The target is the PH domain of rat actin filament-associated protein 1. The site we are looking at runs along one of its helices and spreads onto a neighbouring strand and nearby loops.

Here is the target sequence: DVPTCGYLNVLSNSRWRERWCRVKDSKLILHKDRADLKTHIVSIPLRGCEVIPGLDSKHPLTFRLLRNGQEVAVLEASSSEDMGRWIGILLAETG

And here is the starting design, a 64-residue minibinder: PSEEEIQRGLALSDEELFRIYVELHRIGDPNATEEEKRRAFADMLKGAGKRKVVYFLLKVAAAQ

Here is the predicted structure of the unmutated complex.
């Protein structure tokens, strides 16, 4: 089936940071890299979130998670294929 | 999106939905090849299921 983990760039404190991301228990869990799964940086609940693609052509692989109208994450995939995969993963959990 | 809109989207073939996905300029890299776009869409469908993909496409289209 479709893998539910992989690297994404995540906007944090006005800087893009590469994170190993995985979905478990309806949460998006961010780690520093795939070798460091015992600790995590952020855990973002996905139920009730909306997935919003980026707003302009200069950032076509960017998408955002909103929760109650608030932006809780800004993410960037490495390719169009990876973006589609991640949107699918996230949509499965947001309903 | 209304349930009527979702049901109309569900009645479309996967190929028709793919063409809508490609035409929405706010989704994905416009420079990606058609094959890359097809793989992206296929993975989205597999991960989320057709109903959620239809909902997502309707939301994106309404935001334009």
């Amino acid at each position: 089936d479709v893998p539910t983990c992989g690297y994404l760039n995540v906007l944090s404190n006005s800087r893009w940071r590469e994170r190993w991301c995985r979905v478990k228990d309806s949460k998006l869990i961010l780690h520093k890299d795939r070798a460091d799964l015992k600790t995590h940086i952020v855990s973002i609940p996905l139920r009730g979130c909306e997935v919003i693609p980026g707003l302009d052509s200069k950032h076509p692989l960017t998408f955002r998670l909103l929760r109650n109208g608030q932006e809780v994450a800004v993410l960037e995939a490495s390719s169009s294929e990876d973006m589609g995969r991640w949107i699918g993963i996230l949509l499965a959990e947001t309903g | 999106p209304s349930e009527e809109e979702i049901q109309r989207g569900l009645a479309l073939s996967d190929e028709e939905l793919f063409r809508i996905y490609v035409e929405l300029h706010r989704i994905g890299d416009p420079n990606a090849t058609e094959e890359e776009k097809r793989r992206a869409f296929a993975d989205m469908l597999k991960g989320a299921g057709k109903r959620k993909v239809v909902y997502f496409l309707l939301k994106v289209a309404a935001a334009q």

Every structure and binding effect here is computed; nothing is measured experimentally.

At the start, binder helix 3 lies against the target helix, from Glu81 to Leu91. Binder helix 4 reaches the target strand at Glu50 and Pro53, and the end of binder helix 2 sits by target Pro53 and Pro60. Each round mutates the parent sequence, meaning the best design so far, and is compared with it.

## Round 1: Gly47→Ala

With Gly47→Ala in helix 3, the binder is predicted to bind more tightly. Glycine only grazes target Gly88 and Ala92, whereas alanine rests against Val2, Gly88 and Ile89. The added methyl probably fills a small gap, and it may also steady the helix. Ala47 joins the parent sequence.

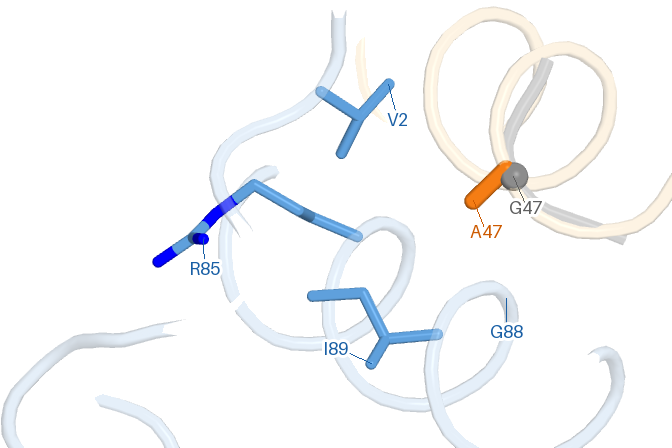
Gly47→Ala, with the old residue in gray, the new side chain in orange, and target Val2, Arg85, Gly88 and Ile89 in blue. These views use one predicted model apiece and draw its polar contacts as dashes; a bond that most other predictions lack is treated as absent in the text.

## Round 2: Ala48→Glu

Next door, Ala48→Glu gives a far lower predicted affinity. Alanine sits against target Gly88 and Leu91; with glutamate, the binder cannot be placed reliably. A longer, charged side chain plausibly suits this close, nonpolar contact poorly. We keep Ala48.

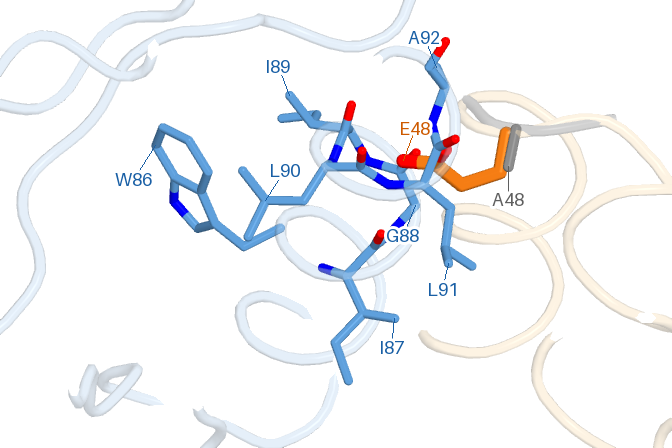
Ala48→Glu laid onto the parent's pose, beside target residues Trp86 to Ala92.

## Round 3: Ala47→Met

The Ala47→Met variant is predicted to bind much more weakly. Alanine's contacts with target Val2, Gly88 and Ile89 disappear, the binder sits differently, and methionine finds no lasting partner. The space seems to fit a methyl but not a long side chain, and Ala47 stays.

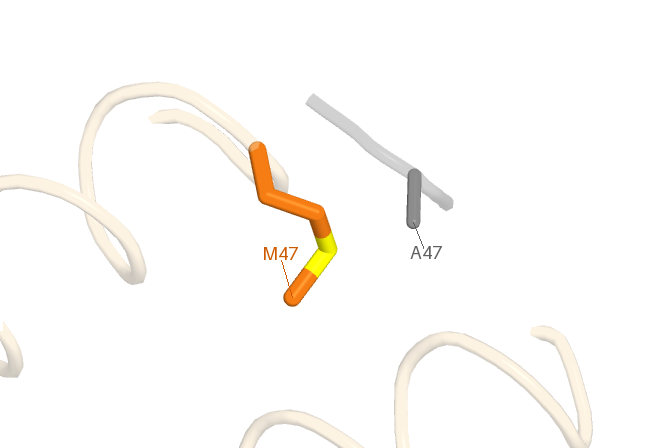
Ala47→Met, with the parent binder laid onto the new pose.

## Round 4: Ile27→Thr

In helix 2, Ile27→Thr lowers predicted affinity. Isoleucine has no consistent target contact in the current parent, and threonine only brushes target Leu55 and Pro60, so the contacts do not explain the loss. Threonine may support the binder's own helix less well. We retain Ile27.

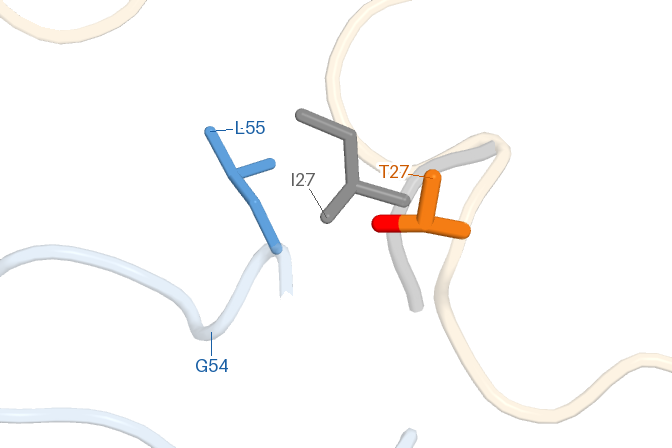
Ile27→Thr near target Gly54 and Leu55.

## Round 5: Ala40→Gly

Back in helix 3 comes Ala40→Gly, and predicted affinity is higher. Alanine leans on target Glu81, while glycine lightly skims Ser80, Glu81, Gly84 and Arg85. Binder His25 gains contact with target Met83, although Ala47 loses target Ile89. Removing the methyl may let the helices settle together more comfortably. Gly40 is carried forward.

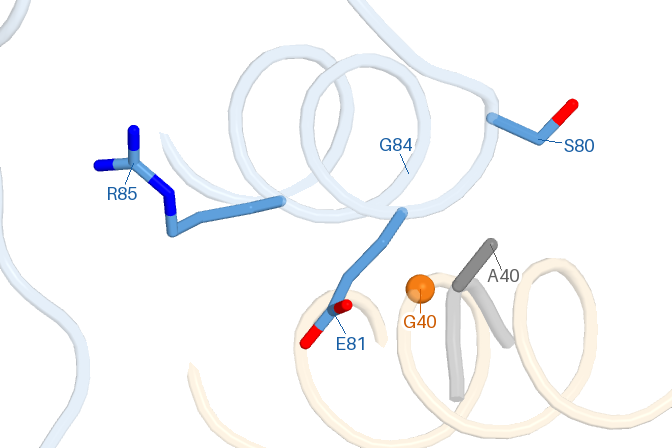
Ala40→Gly facing target Ser80, Glu81, Gly84 and Arg85.

## Round 6: Gly40→Leu/Ala48→Tyr

Carrying Gly40→Leu/Ala48→Tyr, the binder is predicted to bind far more weakly. Both original residues face the target helix, Gly40 near Gly84 and Ala48 against Gly88 and Leu91, and the variant has no dependable placement. Crowding is a likely cause, but we cannot divide the blame. Neither mutation is kept.

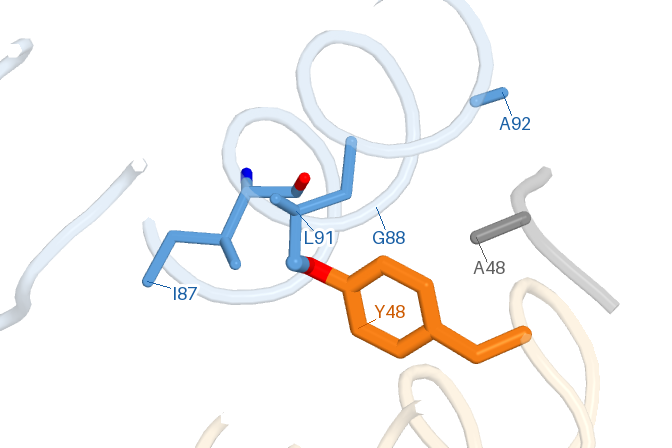
Ala48→Tyr with target Ile87, Gly88, Leu91 and Ala92.

## Round 7: Met44→Leu

Met44→Leu, in the middle of helix 3, leaves predicted affinity about the same. Leucine preserves methionine's contacts with target Gly84 and Ile87 but loses Gly88, while binder Lys52 gains a hydrogen bond to the backbone of target Leu91. Either hydrophobic side chain seems adequate, and Met44 remains.

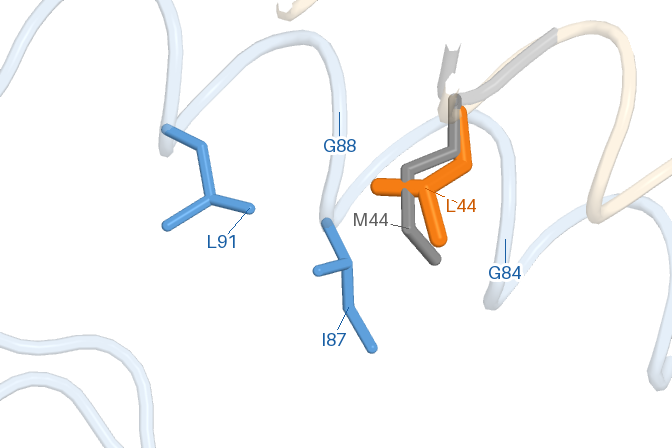
Met44→Leu beside target Gly84, Ile87, Gly88 and Leu91.

## Round 8: Gly40→Leu/Val60→Phe

For Gly40→Leu/Val60→Phe, predicted affinity is much lower. In the parent, Gly40 lies close to the target helix and Val60, in helix 4, rests on target Pro53. The variant yields no trustworthy arrangement. Leu40 is shared with round 6, which makes it a suspect, but neither round isolates it. The parent sequence stands.

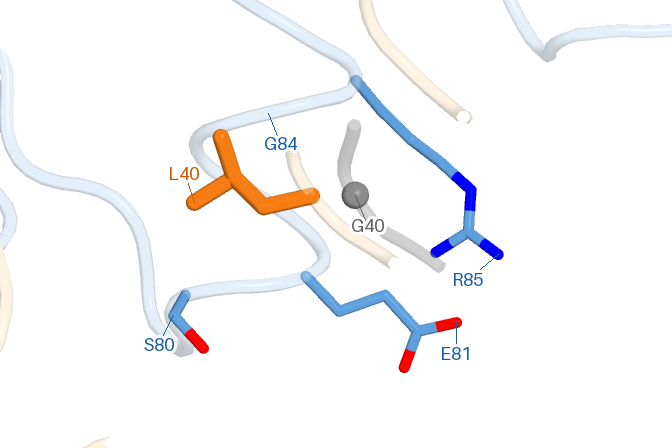
Gly40→Leu with target Ser80, Glu81, Gly84 and Arg85.

## Round 9: Tyr21→Gln

Tyr21→Gln, in helix 2, makes little difference to predicted affinity. Tyrosine just reaches target Gly84, and glutamine holds no regular contact, suggesting a peripheral position. Elsewhere, binder Arg26 meets target Pro53 and Leu55 and hydrogen-bonds to the Pro53 backbone, while His25 leaves target Met83. We stay with Tyr21.

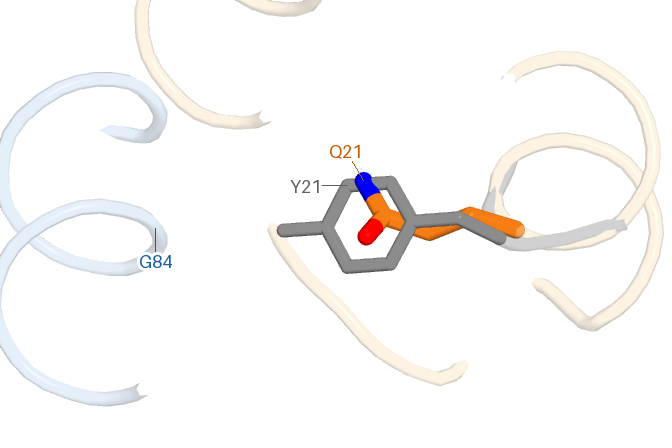
Tyr21→Gln near target Gly84.

## Round 10: Gly28→Ala

With Gly28→Ala at the end of helix 2, the design is predicted to bind about as tightly as before. Both residues merely graze target Pro60, so the methyl appears to add little. Binder Asp43 picks up target Val2, and His25 loses target Met83. The mutation is not adopted.

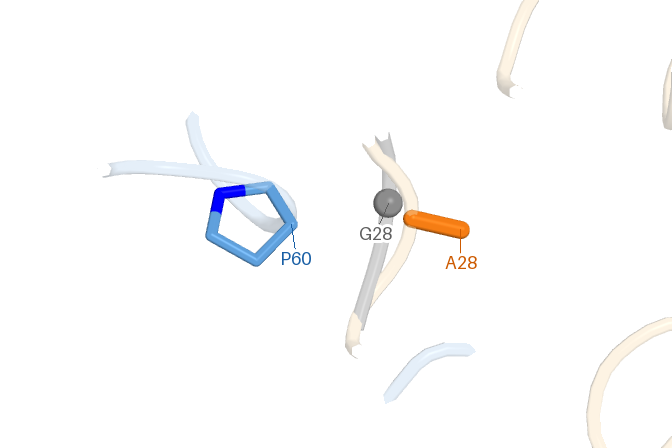
Gly28→Ala beside target Pro60.

## Round 11: Arg26→Leu/Phe56→Ile

Arg26→Leu/Phe56→Ile leaves predicted affinity essentially unchanged. In helix 4, Phe56 spans target Val51, Pro53, Ile87 and Leu91, while the smaller isoleucine reaches only Pro53 and Leu91. In helix 2, Leu26 settles on Pro53, where arginine has no stable contact.

Binder Ala47 also regains target Ile89, Lys52 hydrogen-bonds to the target Leu91 backbone, and His25 loses target Met83. Gains and losses may cancel, and we keep neither mutation.

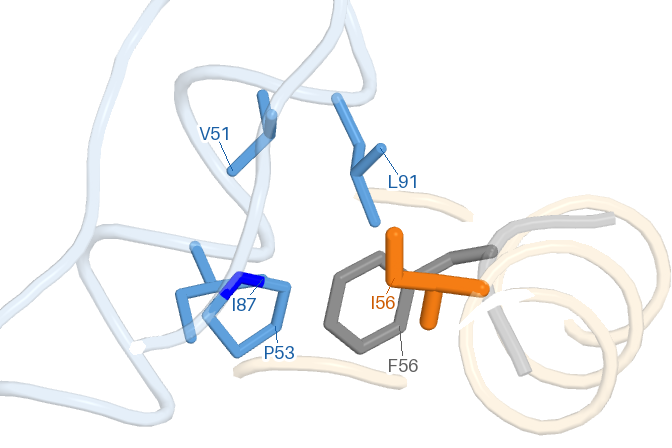
Phe56→Ile with target Val51, Pro53, Ile87 and Leu91.

## Round 12: Lys37→Asn

Early in helix 3 we have Lys37→Asn, and predicted affinity holds level. Lysine's glancing contact with target Ser80 becomes a hydrogen bond from asparagine. Such a bond may bring little, because both partners could otherwise bond to water. The parent sequence is unchanged.

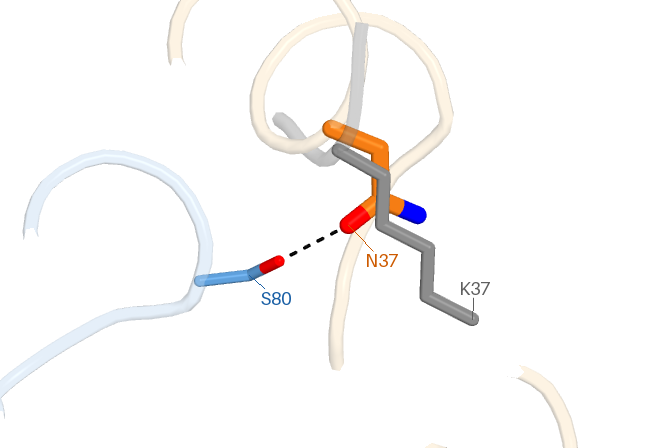
Lys37→Asn next to target Ser80.

## Round 13: His25→Trp

The His25→Trp variant, altered in helix 2, has much the same predicted affinity. Histidine touches target Met83, and tryptophan extends this to Pro53 and Ile87. But binder Phe56 loses its contact with Pro53, so the larger ring may simply take over surface already covered. His25 stays.

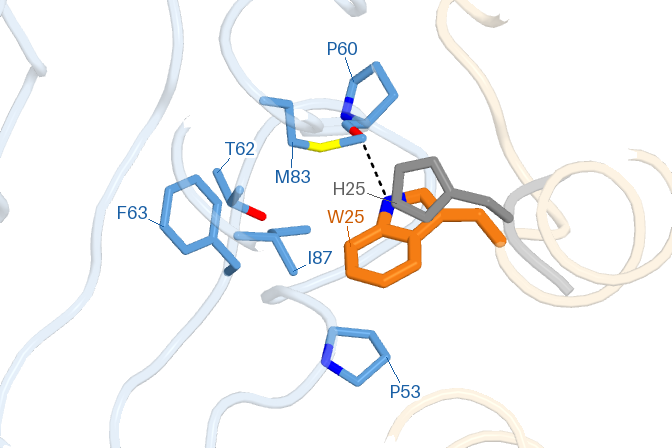
His25→Trp among target Pro53, Pro60, Thr62, Phe63, Met83 and Ile87.

## Round 14: Gly28→Leu/Ala48→Ile

After Gly28→Leu/Ala48→Ile, the binder is predicted to bind much more weakly. Leu28, like glycine, hardly meets target Pro60. Ile48 retains target Gly88 and Leu91 and adds Ala92, yet binder His25, Met44 and Ala47 lose target Met83, Gly84 and Val2, respectively.

The branched side chain may wedge the helices apart, which would fit the other substitutions at position 48, although Leu28 could contribute. Both mutations are dropped.

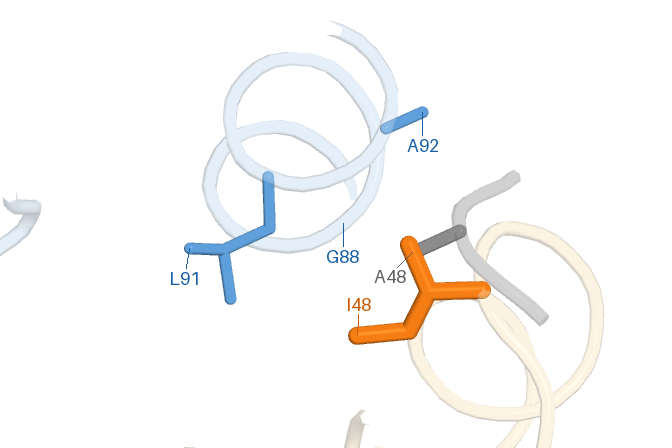
Ala48→Ile facing target Gly88, Leu91 and Ala92.

## Round 15: Lys37→Ala/Asp43→Leu

Lys37→Ala/Asp43→Leu, both in helix 3, brings no clear change in predicted affinity. Position 37 still only brushes target Ser80. Leu43 keeps aspartate's contact with target Arg85 and removes a negative charge near target Glu81. Binder Glu36 gains a backbone hydrogen bond to Glu81, while His25 loses target Met83. Any relief of repulsion seems small or offset, and the pair is set aside.

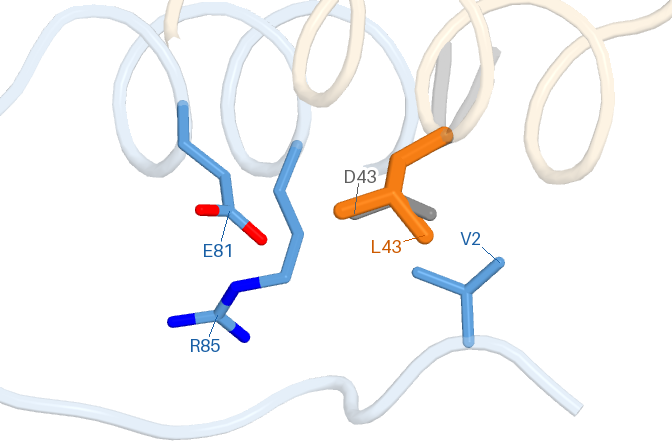
Asp43→Leu with target Val2, Glu81 and Arg85.

## Round 16: Asp43→Ile

With Asp43→Ile alone, predicted affinity is similar to the parent's. Isoleucine lies against target Val2, Glu81 and Arg85, and binder His25 again loses target Met83. Aspartate sits near both negative Glu81 and positive Arg85, so removing its charge may sacrifice attraction along with repulsion. We keep Asp43.

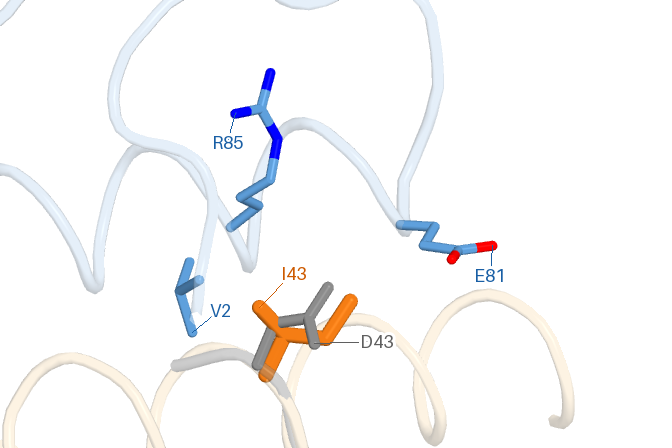
Asp43→Ile beside target Val2, Glu81 and Arg85.

## Round 17: Thr33→Pro/Lys37→Leu

The Thr33→Pro/Lys37→Leu design is predicted to bind more tightly. In the loop before helix 3, proline lightly touches target Ser80, where threonine has no persistent contact. Leu37 rests against Ser80, which lysine only grazes. Binder Glu36 also gains a hydrogen bond to Ser80, and Asp43 reaches target Val2.

Proline may stiffen the loop while leucine improves the fit, but neither is tested alone. Both are carried forward.

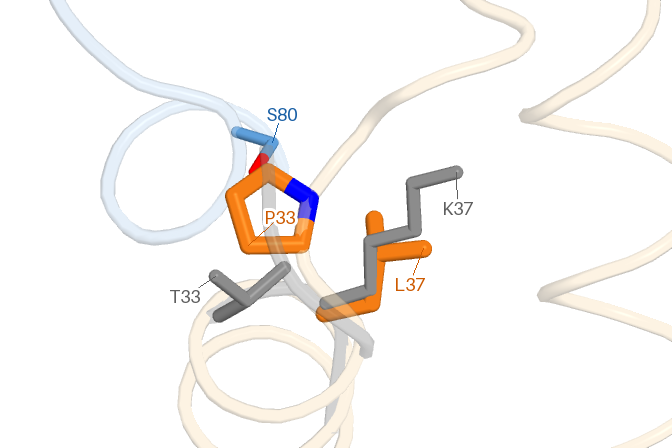
Thr33→Pro/Lys37→Leu near target Ser80.

## What the predictions favor

The best design overall carries Thr33→Pro/Lys37→Leu/Ala40→Gly/Gly47→Ala, and it is predicted to bind far more tightly than the start, with a confidently modelled interface.

Here is its sequence: PSEEEIQRGLALSDEELFRIYVELHRIGDPNAPEEELRRGFADMLKAAGKRKVVYFLLKVAAAQ

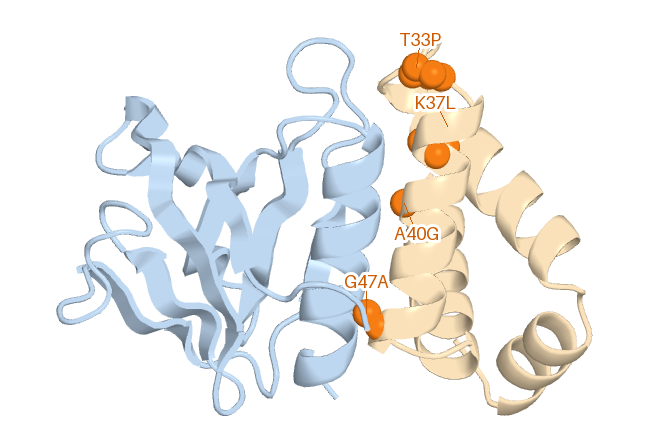
The final complex, with the target pale blue, the binder pale orange and side chains that differ from the start as orange spheres.

Above all, the predictions favor small binder residues against the target helix around Gly84 and Gly88: glycine at position 40 and alanine at 47 and 48. Hydrophobic side chains complete this core, with methionine or leucine at 44 on target Ile87, Phe56 across target Pro53, Ile87 and Leu91, and Val60 on Pro53. Near target Ser80, Pro33 and Leu37 are favored as a pair.

Around the rim, binder Arg39 and Lys59 form salt bridges with target Glu81 and Glu50, while binder Glu36 and Lys52 hydrogen-bond to target Ser80 and the Ala92 backbone. No mutation tests these positions directly.

The predictions argue against a long side chain at 47, glutamate at 48 and threonine at 27. Bulk at 40 or 48 also looks unfavorable, although that evidence comes largely from paired mutations. An extra hydrogen bond at 37, a larger ring at 25 or a neutral side chain at 43 brings no clear predicted gain. What this target seems to want most is a close, uncrowded fit between the helices.